Student: The target is the ECF RNA polymerase sigma-E factor from Idiomarinaceae.

Target sequence: MFAPSDERLVKRALENNKQAWLQLVQRYEGLVFNYALRMSRSRDDALDLMQEVFVSLFRNLAGWRGDSSFKNWLMRIAYYRCIEHFRKRKEFADDYDVDQQASGSEWHDPEAVYSGQEDTQRLVAAMQQLSLEQRLVVELKFFQQLKLQEISEQIEVPLNTVKSRLYKAVDRLQEILEAV

Starting nanobody, numbered sequentially along the chain: EVQLVESGGGLVQPGGSLRLSCAASGFYFMLYRMYWVRQAPGKGLEWVSEIDEYLGETKYPQSVRGRFTISRDNAKNTLYLQMNSLRPEDTAVYYCAKGLRKMPVAPSQVGLLVRGQGTLVTVSS

Computed backbone of the complex, before any changes:
Amino acid sequence: MFAPSDERLVKRALENNKQAWLQLVQRYEGLVFNYALRMSRSRDDALDLMQEVFVSLFRNLAGWRGDSSFKNWLMRIAYYRCIEHFRKRKEFADDYDVDQQASGSEWHDPEAVYSGQEDTQRLVAAMQQLSLEQRLVVELKFFQQLKLQEISEQIEVPLNTVKSRLYKAVDRLQEILEAV
Amino acid sequence: EVQLVESGGGLVQPGGSLRLSCAASGFYFMLYRMYWVRQAPGKGLEWVSEIDEYLGETKYPQSVRGRFTISRDNAKNTLYLQMNSLRPEDTAVYYCAKGLRKMPVAPSQVGLLVRGQGTLVTVSS
Repeated sequence: MFAPSDERLVKRALENNKQAWLQLVQRYEGLVFNYALRMSRSRDDALDLMQEVFVSLFRNLAGWRGDSSFKNWLMRIAYYRCIEHFRKRKEFADDYDVDQQASGSEWHDPEAVYSGQEDTQRLVAAMQQLSLEQRLVVELKFFQQLKLQEISEQIEVPLNTVKSRLYKAVDRLQEILEAV
Repeated sequence: EVQLVESGGGLVQPGGSLRLSCAASGFYFMLYRMYWVRQAPGKGLEWVSEIDEYLGETKYPQSVRGRFTISRDNAKNTLYLQMNSLRPEDTAVYYCAKGLRKMPVAPSQVGLLVRGQGTLVTVSS
């Protein structure tokens, strides 16, 4: 066996095996960080969100029952930490509207994007111009490749709402990316 | 800047199968409706299939329904056409085409779409 399964790593991590925990983090940190970059306004916000996700994973690891893949379960944690992150920011909107918010078009650290192509950086920047709800459906559909029913269940909105959000988000992204 | 490169064509016997691929670059593939169109010798362009950017919903004309399947892999920027139960009348150059923003193009208007150089499919015994 060249690499242990998620199930095996989780079992060992729950038995206080530090190496198994480190292997889980190493396996998934890129996925979580790229999610955080797409959802956050800056690299520092993305690092904070990623840290919150892994802290929450550590605290809740026993809660994974294997009903879904570990990846999908972990990305559900990421979803809830993202929602909480934005709820906290809304509570301090006056403080954050001045200089601490960055639009995606003003993203200043290219390495904060996946080390990807300039086109990927532009797409991530364009996503910053979407509402949170629109950004989430784009993320879940296009980057996490969930089916629309799965998205509907995860974010707890009707399927028709998911479709409407996707339609509006794609239209807005096309507008932003074609304007240049 | 938009580049569409089709591959997978060739000679096949009637009843056979082929899978075409289209590598896309120069645009945000996942955001656009994609099409296959074909041109038989001496004929105009014919719409063959489409797949939307939102739901992955597919559409086909009666001439290919049940035999051809369009699919896309947004992670690889690649469009596919699985062609089964091929017939001599399927002989054509097959093109991958990029949709316009926001709206589907009518079948009679597929010639307005940006498309690649095409890949030749010949169905003959």

Tutor: All structures and binding outcomes here are computed predictions, not laboratory measurements.

Student: Does the binder's R101N mutant retain less affinity for the target than the starting design?

Tutor: Yes, it is predicted to retain less. In CDR3, R101 forms a salt bridge with the target's D171 and lies against Q174 and E175. Asparagine is shorter and uncharged, so it probably cannot replace that pairing, though the mutant has no reliable pose to inspect. The starting design remains the running best.

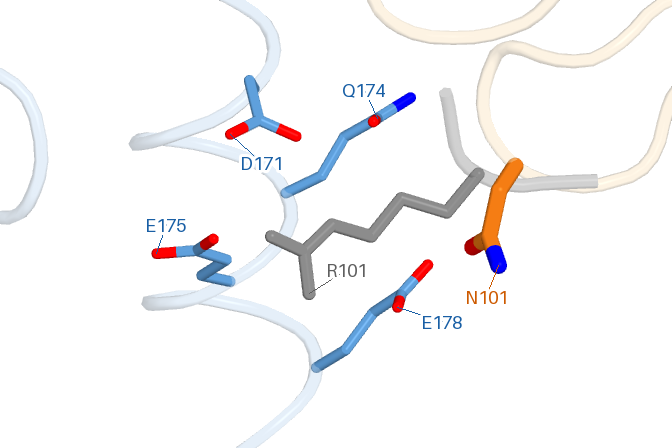
R101N is shown with the old side chain in gray, the new one in orange, and target residues D171, Q174, E175 and E178 in blue. Each close-up shows one of several predicted models, with close polar atoms joined by dashes; a bond that most other predictions lack is treated as absent in the text.

Student: Is the K102D mutant a weaker or stronger partner for the target?

Tutor: Weaker, the prediction suggests. The binder's K102 also forms a salt bridge with the target's D171. The mutant's placement is uncertain, but aspartate would plausibly turn that attraction into repulsion. Lysine stays.

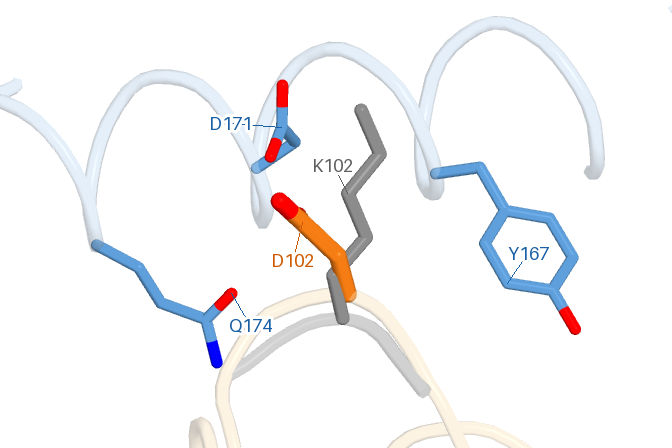
K102D is shown beside target residues Y167, D171 and Q174.

Student: Can you tell me whether L31N damages the interface?

Tutor: Yes, predicted binding suffers badly. L31, in CDR1, nestles against the target's V170, L173 and Q174, and its backbone hydrogen-bonds to Q174. No dependable arrangement emerges for the mutant. A polar amide presumably makes a poor cover for that largely hydrophobic patch, and leucine is kept.

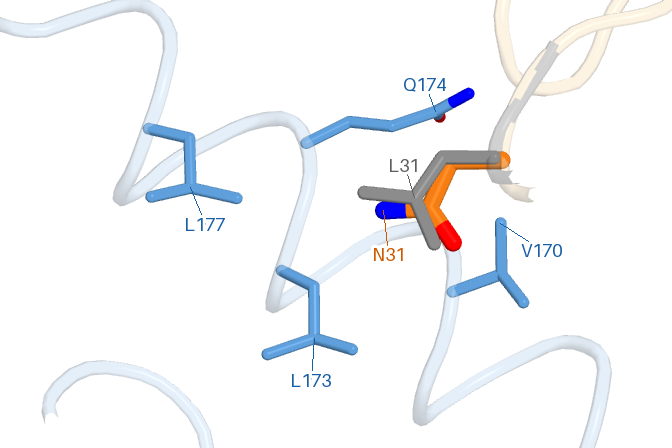
L31N is laid onto the earlier design's pose, with target residues V170, L173, Q174 and L177.

Student: I only have budget for mutants that improve binding. Does E53R qualify?

Tutor: It doesn't; predicted binding goes down, so glutamate stays. E53, in CDR2, only grazes the target's F142, V170 and Q174, and the arginine mutant cannot be placed with confidence. Such faint contacts don't explain the loss.

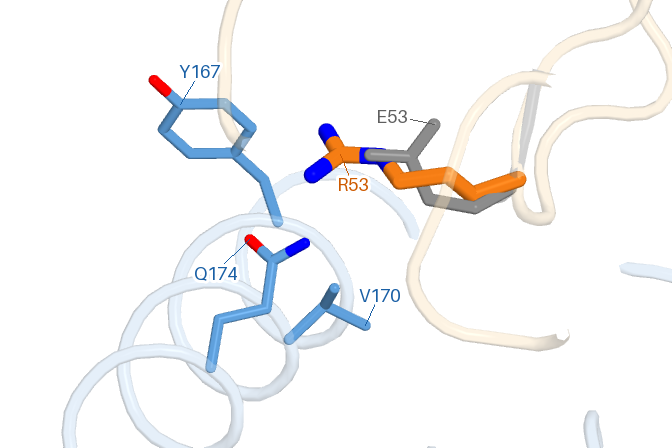
E53R is shown with target residues Y167, V170 and Q174.

Student: Would Y28I bind more weakly than the running best, or more strongly?

Tutor: More strongly, by the prediction. In CDR1, Y28 rests against the target's D119, L123 and L177, with hydrogen bonds to R122 and the backbone of D119. Isoleucine gives up those bonds but keeps the packing, which suggests that a compact aliphatic side chain fits beside the leucines well enough to outweigh them. Y28I becomes the running best.

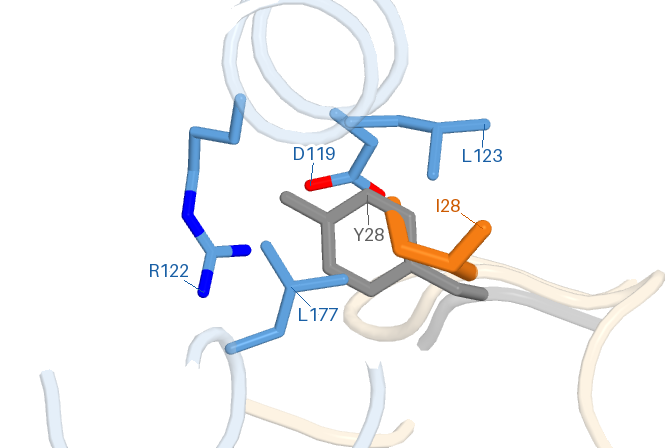
Y28I is shown among target residues D119, R122, L123 and L177.

Student: Does I28V retain less affinity than that new running best?

Tutor: No, it is predicted to hold more. Valine, a carbon smaller, still meets the target's D119, L123 and L177. Elsewhere, the binder's N77 gains a hydrogen bond to target Q117, while its M30 loses contact with target F143. The binder may settle a little differently, but the contacts single out no cause. V28 is carried forward.

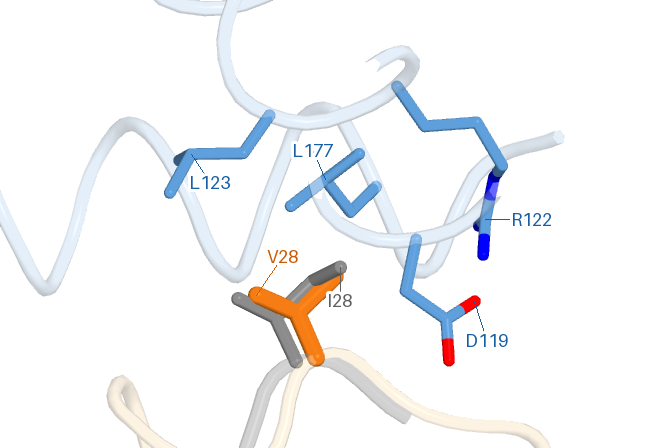
I28V is shown among target residues D119, R122, L123 and L177.

Student: Is the R101S mutant a weaker or stronger partner?

Tutor: Far weaker, it appears from the prediction. In the running best, R101 pairs with the target's D171 and stretches along Q174, E175 and E178. The serine mutant yields no trustworthy pose. Like asparagine, serine lacks the reach and positive charge that seem to suit this acidic stretch of helix. Arginine stays.

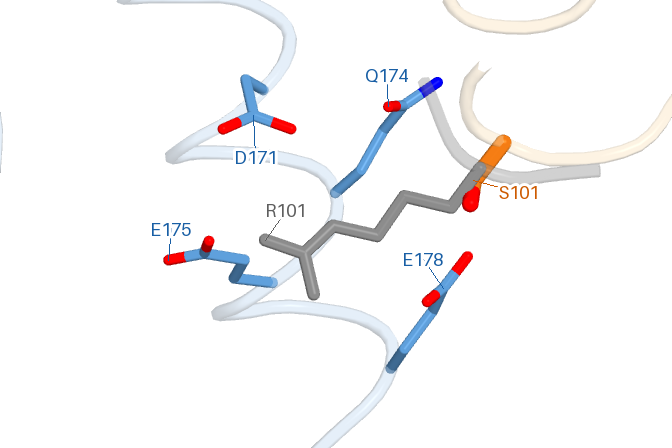
R101S is shown beside target residues D171, Q174, E175 and E178.

Student: Would you be able to tell me whether Y54F damages the interface?

Tutor: No, binding is expected to hold about level. Either ring at this CDR2 position lies against the target's L166, Y167 and V170, and F54 also shows a hydrogen bond from its backbone to target K141. The tyrosine hydroxyl therefore seems dispensable, but with no clear gain the running best keeps Y54.

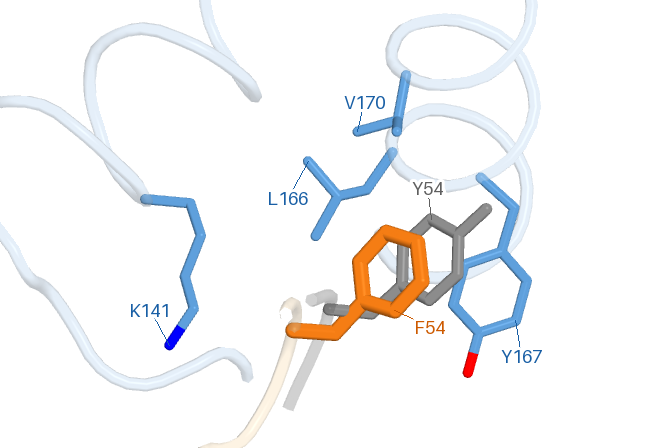
Y54F is shown with target residues K141, L166, Y167 and V170.

Student: Does K102G earn a place in a budget reserved for improvements?

Tutor: It doesn't; predicted binding is flat. In this running best, K102 touches the target's D171 without a salt bridge, and glycine merely brushes Q174. Since removing the side chain costs so little, the earlier K102D loss may owe more to adding a negative charge than to losing lysine, although the backgrounds differ. K102 is retained.

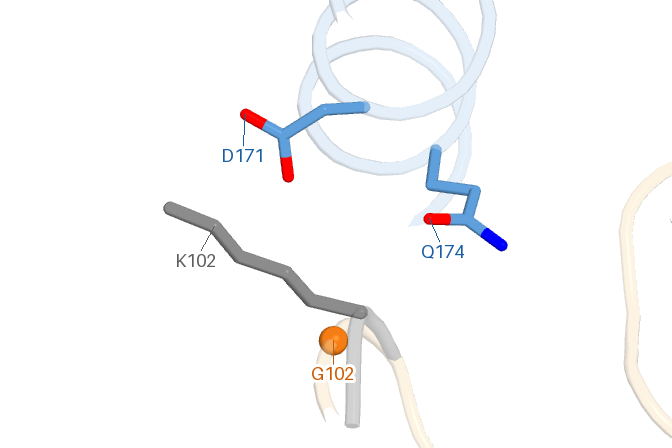
K102G is shown beside target residues D171 and Q174.

Student: Would L31E bind the target more weakly or more strongly?

Tutor: Far more weakly, according to the prediction. The substitution removes the leucine that sits against the target's V170, L173 and Q174, and leaves the binder without a convincing placement. Burying a charge is costly, and together with L31N this points to a need for a nonpolar side chain. L31 stays.

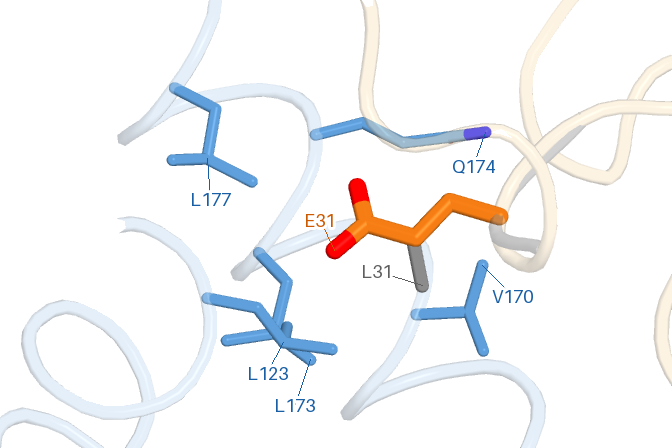
L31E is laid onto the earlier design's pose, with target residues L123, V170, L173, Q174 and L177.

Student: Does L55D retain less affinity than the running best?

Tutor: No, its predicted affinity is much higher. L55, in CDR2, contacts only the target's L148. Aspartate keeps that contact, adds one with K147, hydrogen-bonds to the backbone of L148 and forms a salt bridge with K141. A carboxylate apparently uses polar partners that leucine leaves unengaged, along a target loop and the helix beside it.

Elsewhere, the binder's Y54 gains contact with target F142, its L31 loses contact with target V170, and its N77 loses the bond to target Q117. D55 joins V28 in the running best.

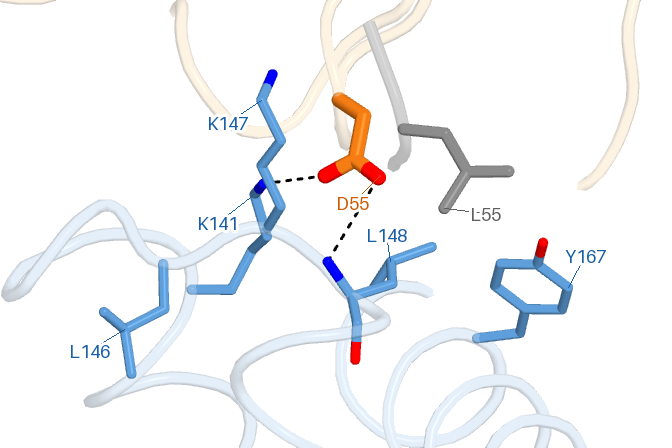
L55D is shown with target residues K141, L146, K147, L148 and Y167.

Student: Is the D55Q mutant a weaker or stronger partner?

Tutor: Weaker, as modelled. Glutamine still touches the target's L148, but the salt bridge to K141, the contact with K147 and the backbone hydrogen bond all disappear. Polarity alone seems insufficient; aspartate's charge, its shorter length or both probably matter. D55 stays.

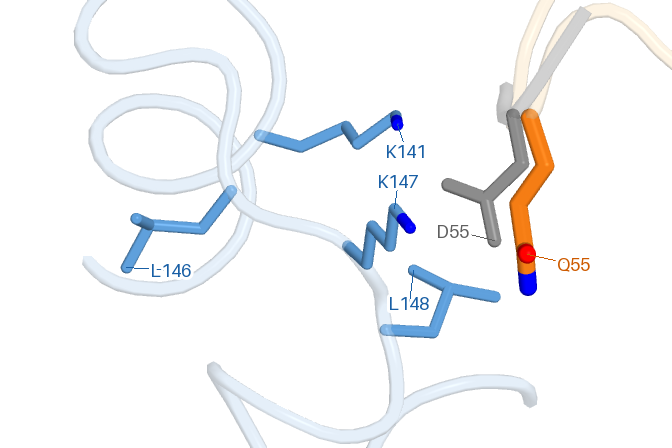
D55Q is shown with target residues K141, L146, K147 and L148.

Student: Can you tell me whether G26L harms the interface?

Tutor: No, predicted binding holds about steady. G26, in CDR1, only skims the target's D119, and leucine does no more. The added hydrophobic bulk seems to find little to rest on, and glycine is kept.

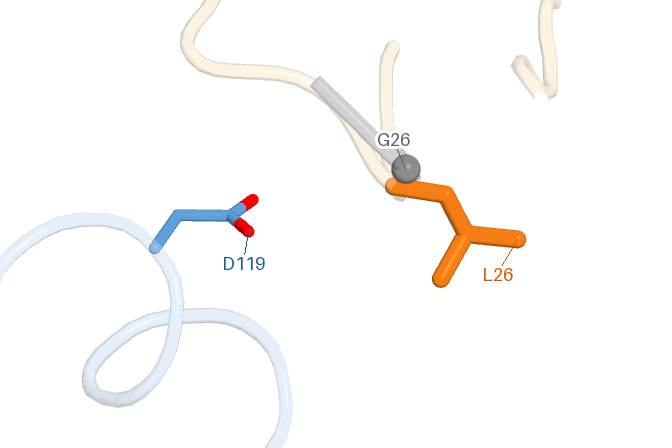
G26L is shown near target residue D119.

Student: If I pay only for better binding, does G26H qualify?

Tutor: It doesn't; computed binding is essentially unchanged. Where glycine has a glancing contact with the target's D119, histidine makes no lasting contact at all. Both substitutions suggest that this position lies at the fringe of the interface. G26 stays.

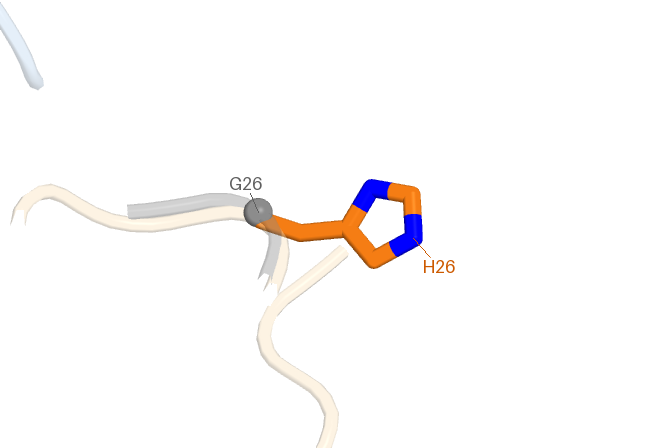
G26H is shown with no target residue close enough to be drawn.

Student: Would V28I bind more weakly than the running best, or more strongly?

Tutor: Probably neither; the predictions are roughly equal. Isoleucine keeps valine's contacts with the target's D119 and L177 but loses L123. Valine's earlier advantage does not recur with D55 present, so the preference may depend on the rest of the binder. V28 remains.

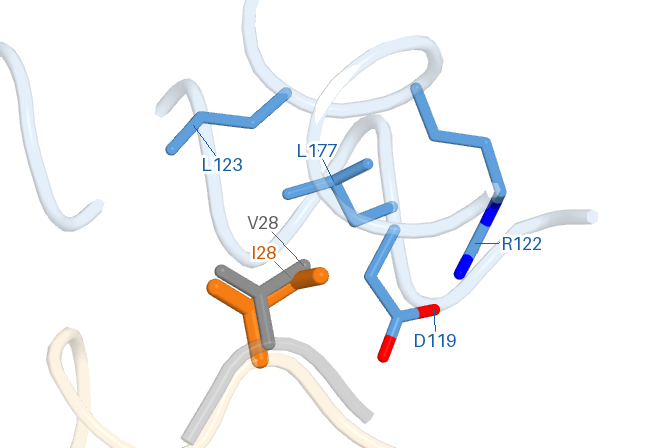
V28I is shown among target residues D119, R122, L123 and L177.

Student: Which design ranks best overall?

Tutor: The one carrying Y28V and L55D. It is predicted to bind far better than the starting design, and its interface is modelled with confidence.

Its sequence is: EVQLVESGGGLVQPGGSLRLSCAASGFVFMLYRMYWVRQAPGKGLEWVSEIDEYDGETKYPQSVRGRFTISRDNAKNTLYLQMNSLRPEDTAVYYCAKGLRKMPVAPSQVGLLVRGQGTLVTVSS

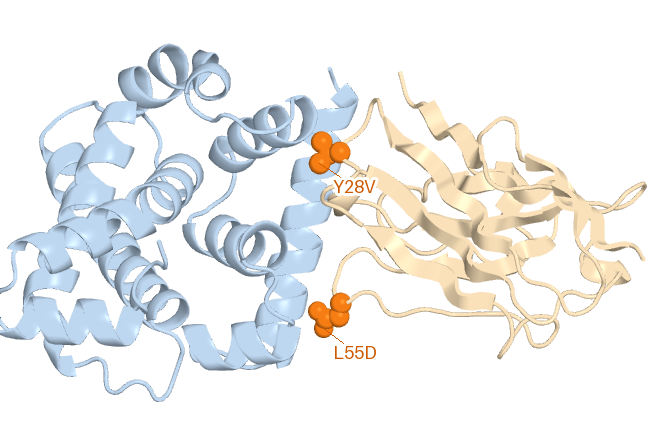
The whole final complex shows the target in pale blue and the binder in pale orange, with the side chains changed by Y28V and L55D as orange spheres.

Student: What does this target want from a binder?

Tutor: The predictions favor hydrophobic packing on its helices, flanked by well-matched charges.

In CDR1, they favor a compact aliphatic residue at position 28, valine or isoleucine over tyrosine, against the target's D119, L123 and L177. They also favor leucine at 31, which in the final complex lies against target F142 and hydrogen-bonds through its backbone to Q174.

In CDR2, either tyrosine or phenylalanine at 54 covers the target's L166, Y167 and V170. Aspartate at 55 brings the largest predicted gain, engaging target K141 and the backbone of L148.

In CDR3, arginine is favored at 101, opposite the target's D171. The binder's K98 and Y32 also engage target E178, and its M30 meets F142, but no mutant tests their importance.

The predictions argue against asparagine or glutamate at binder position 31, short neutral side chains at 101, aspartate at 102, arginine at 53, and leucine or glutamine at 55. Position 26 accepts larger residues and 102 accepts glycine, with no expected gain in binding.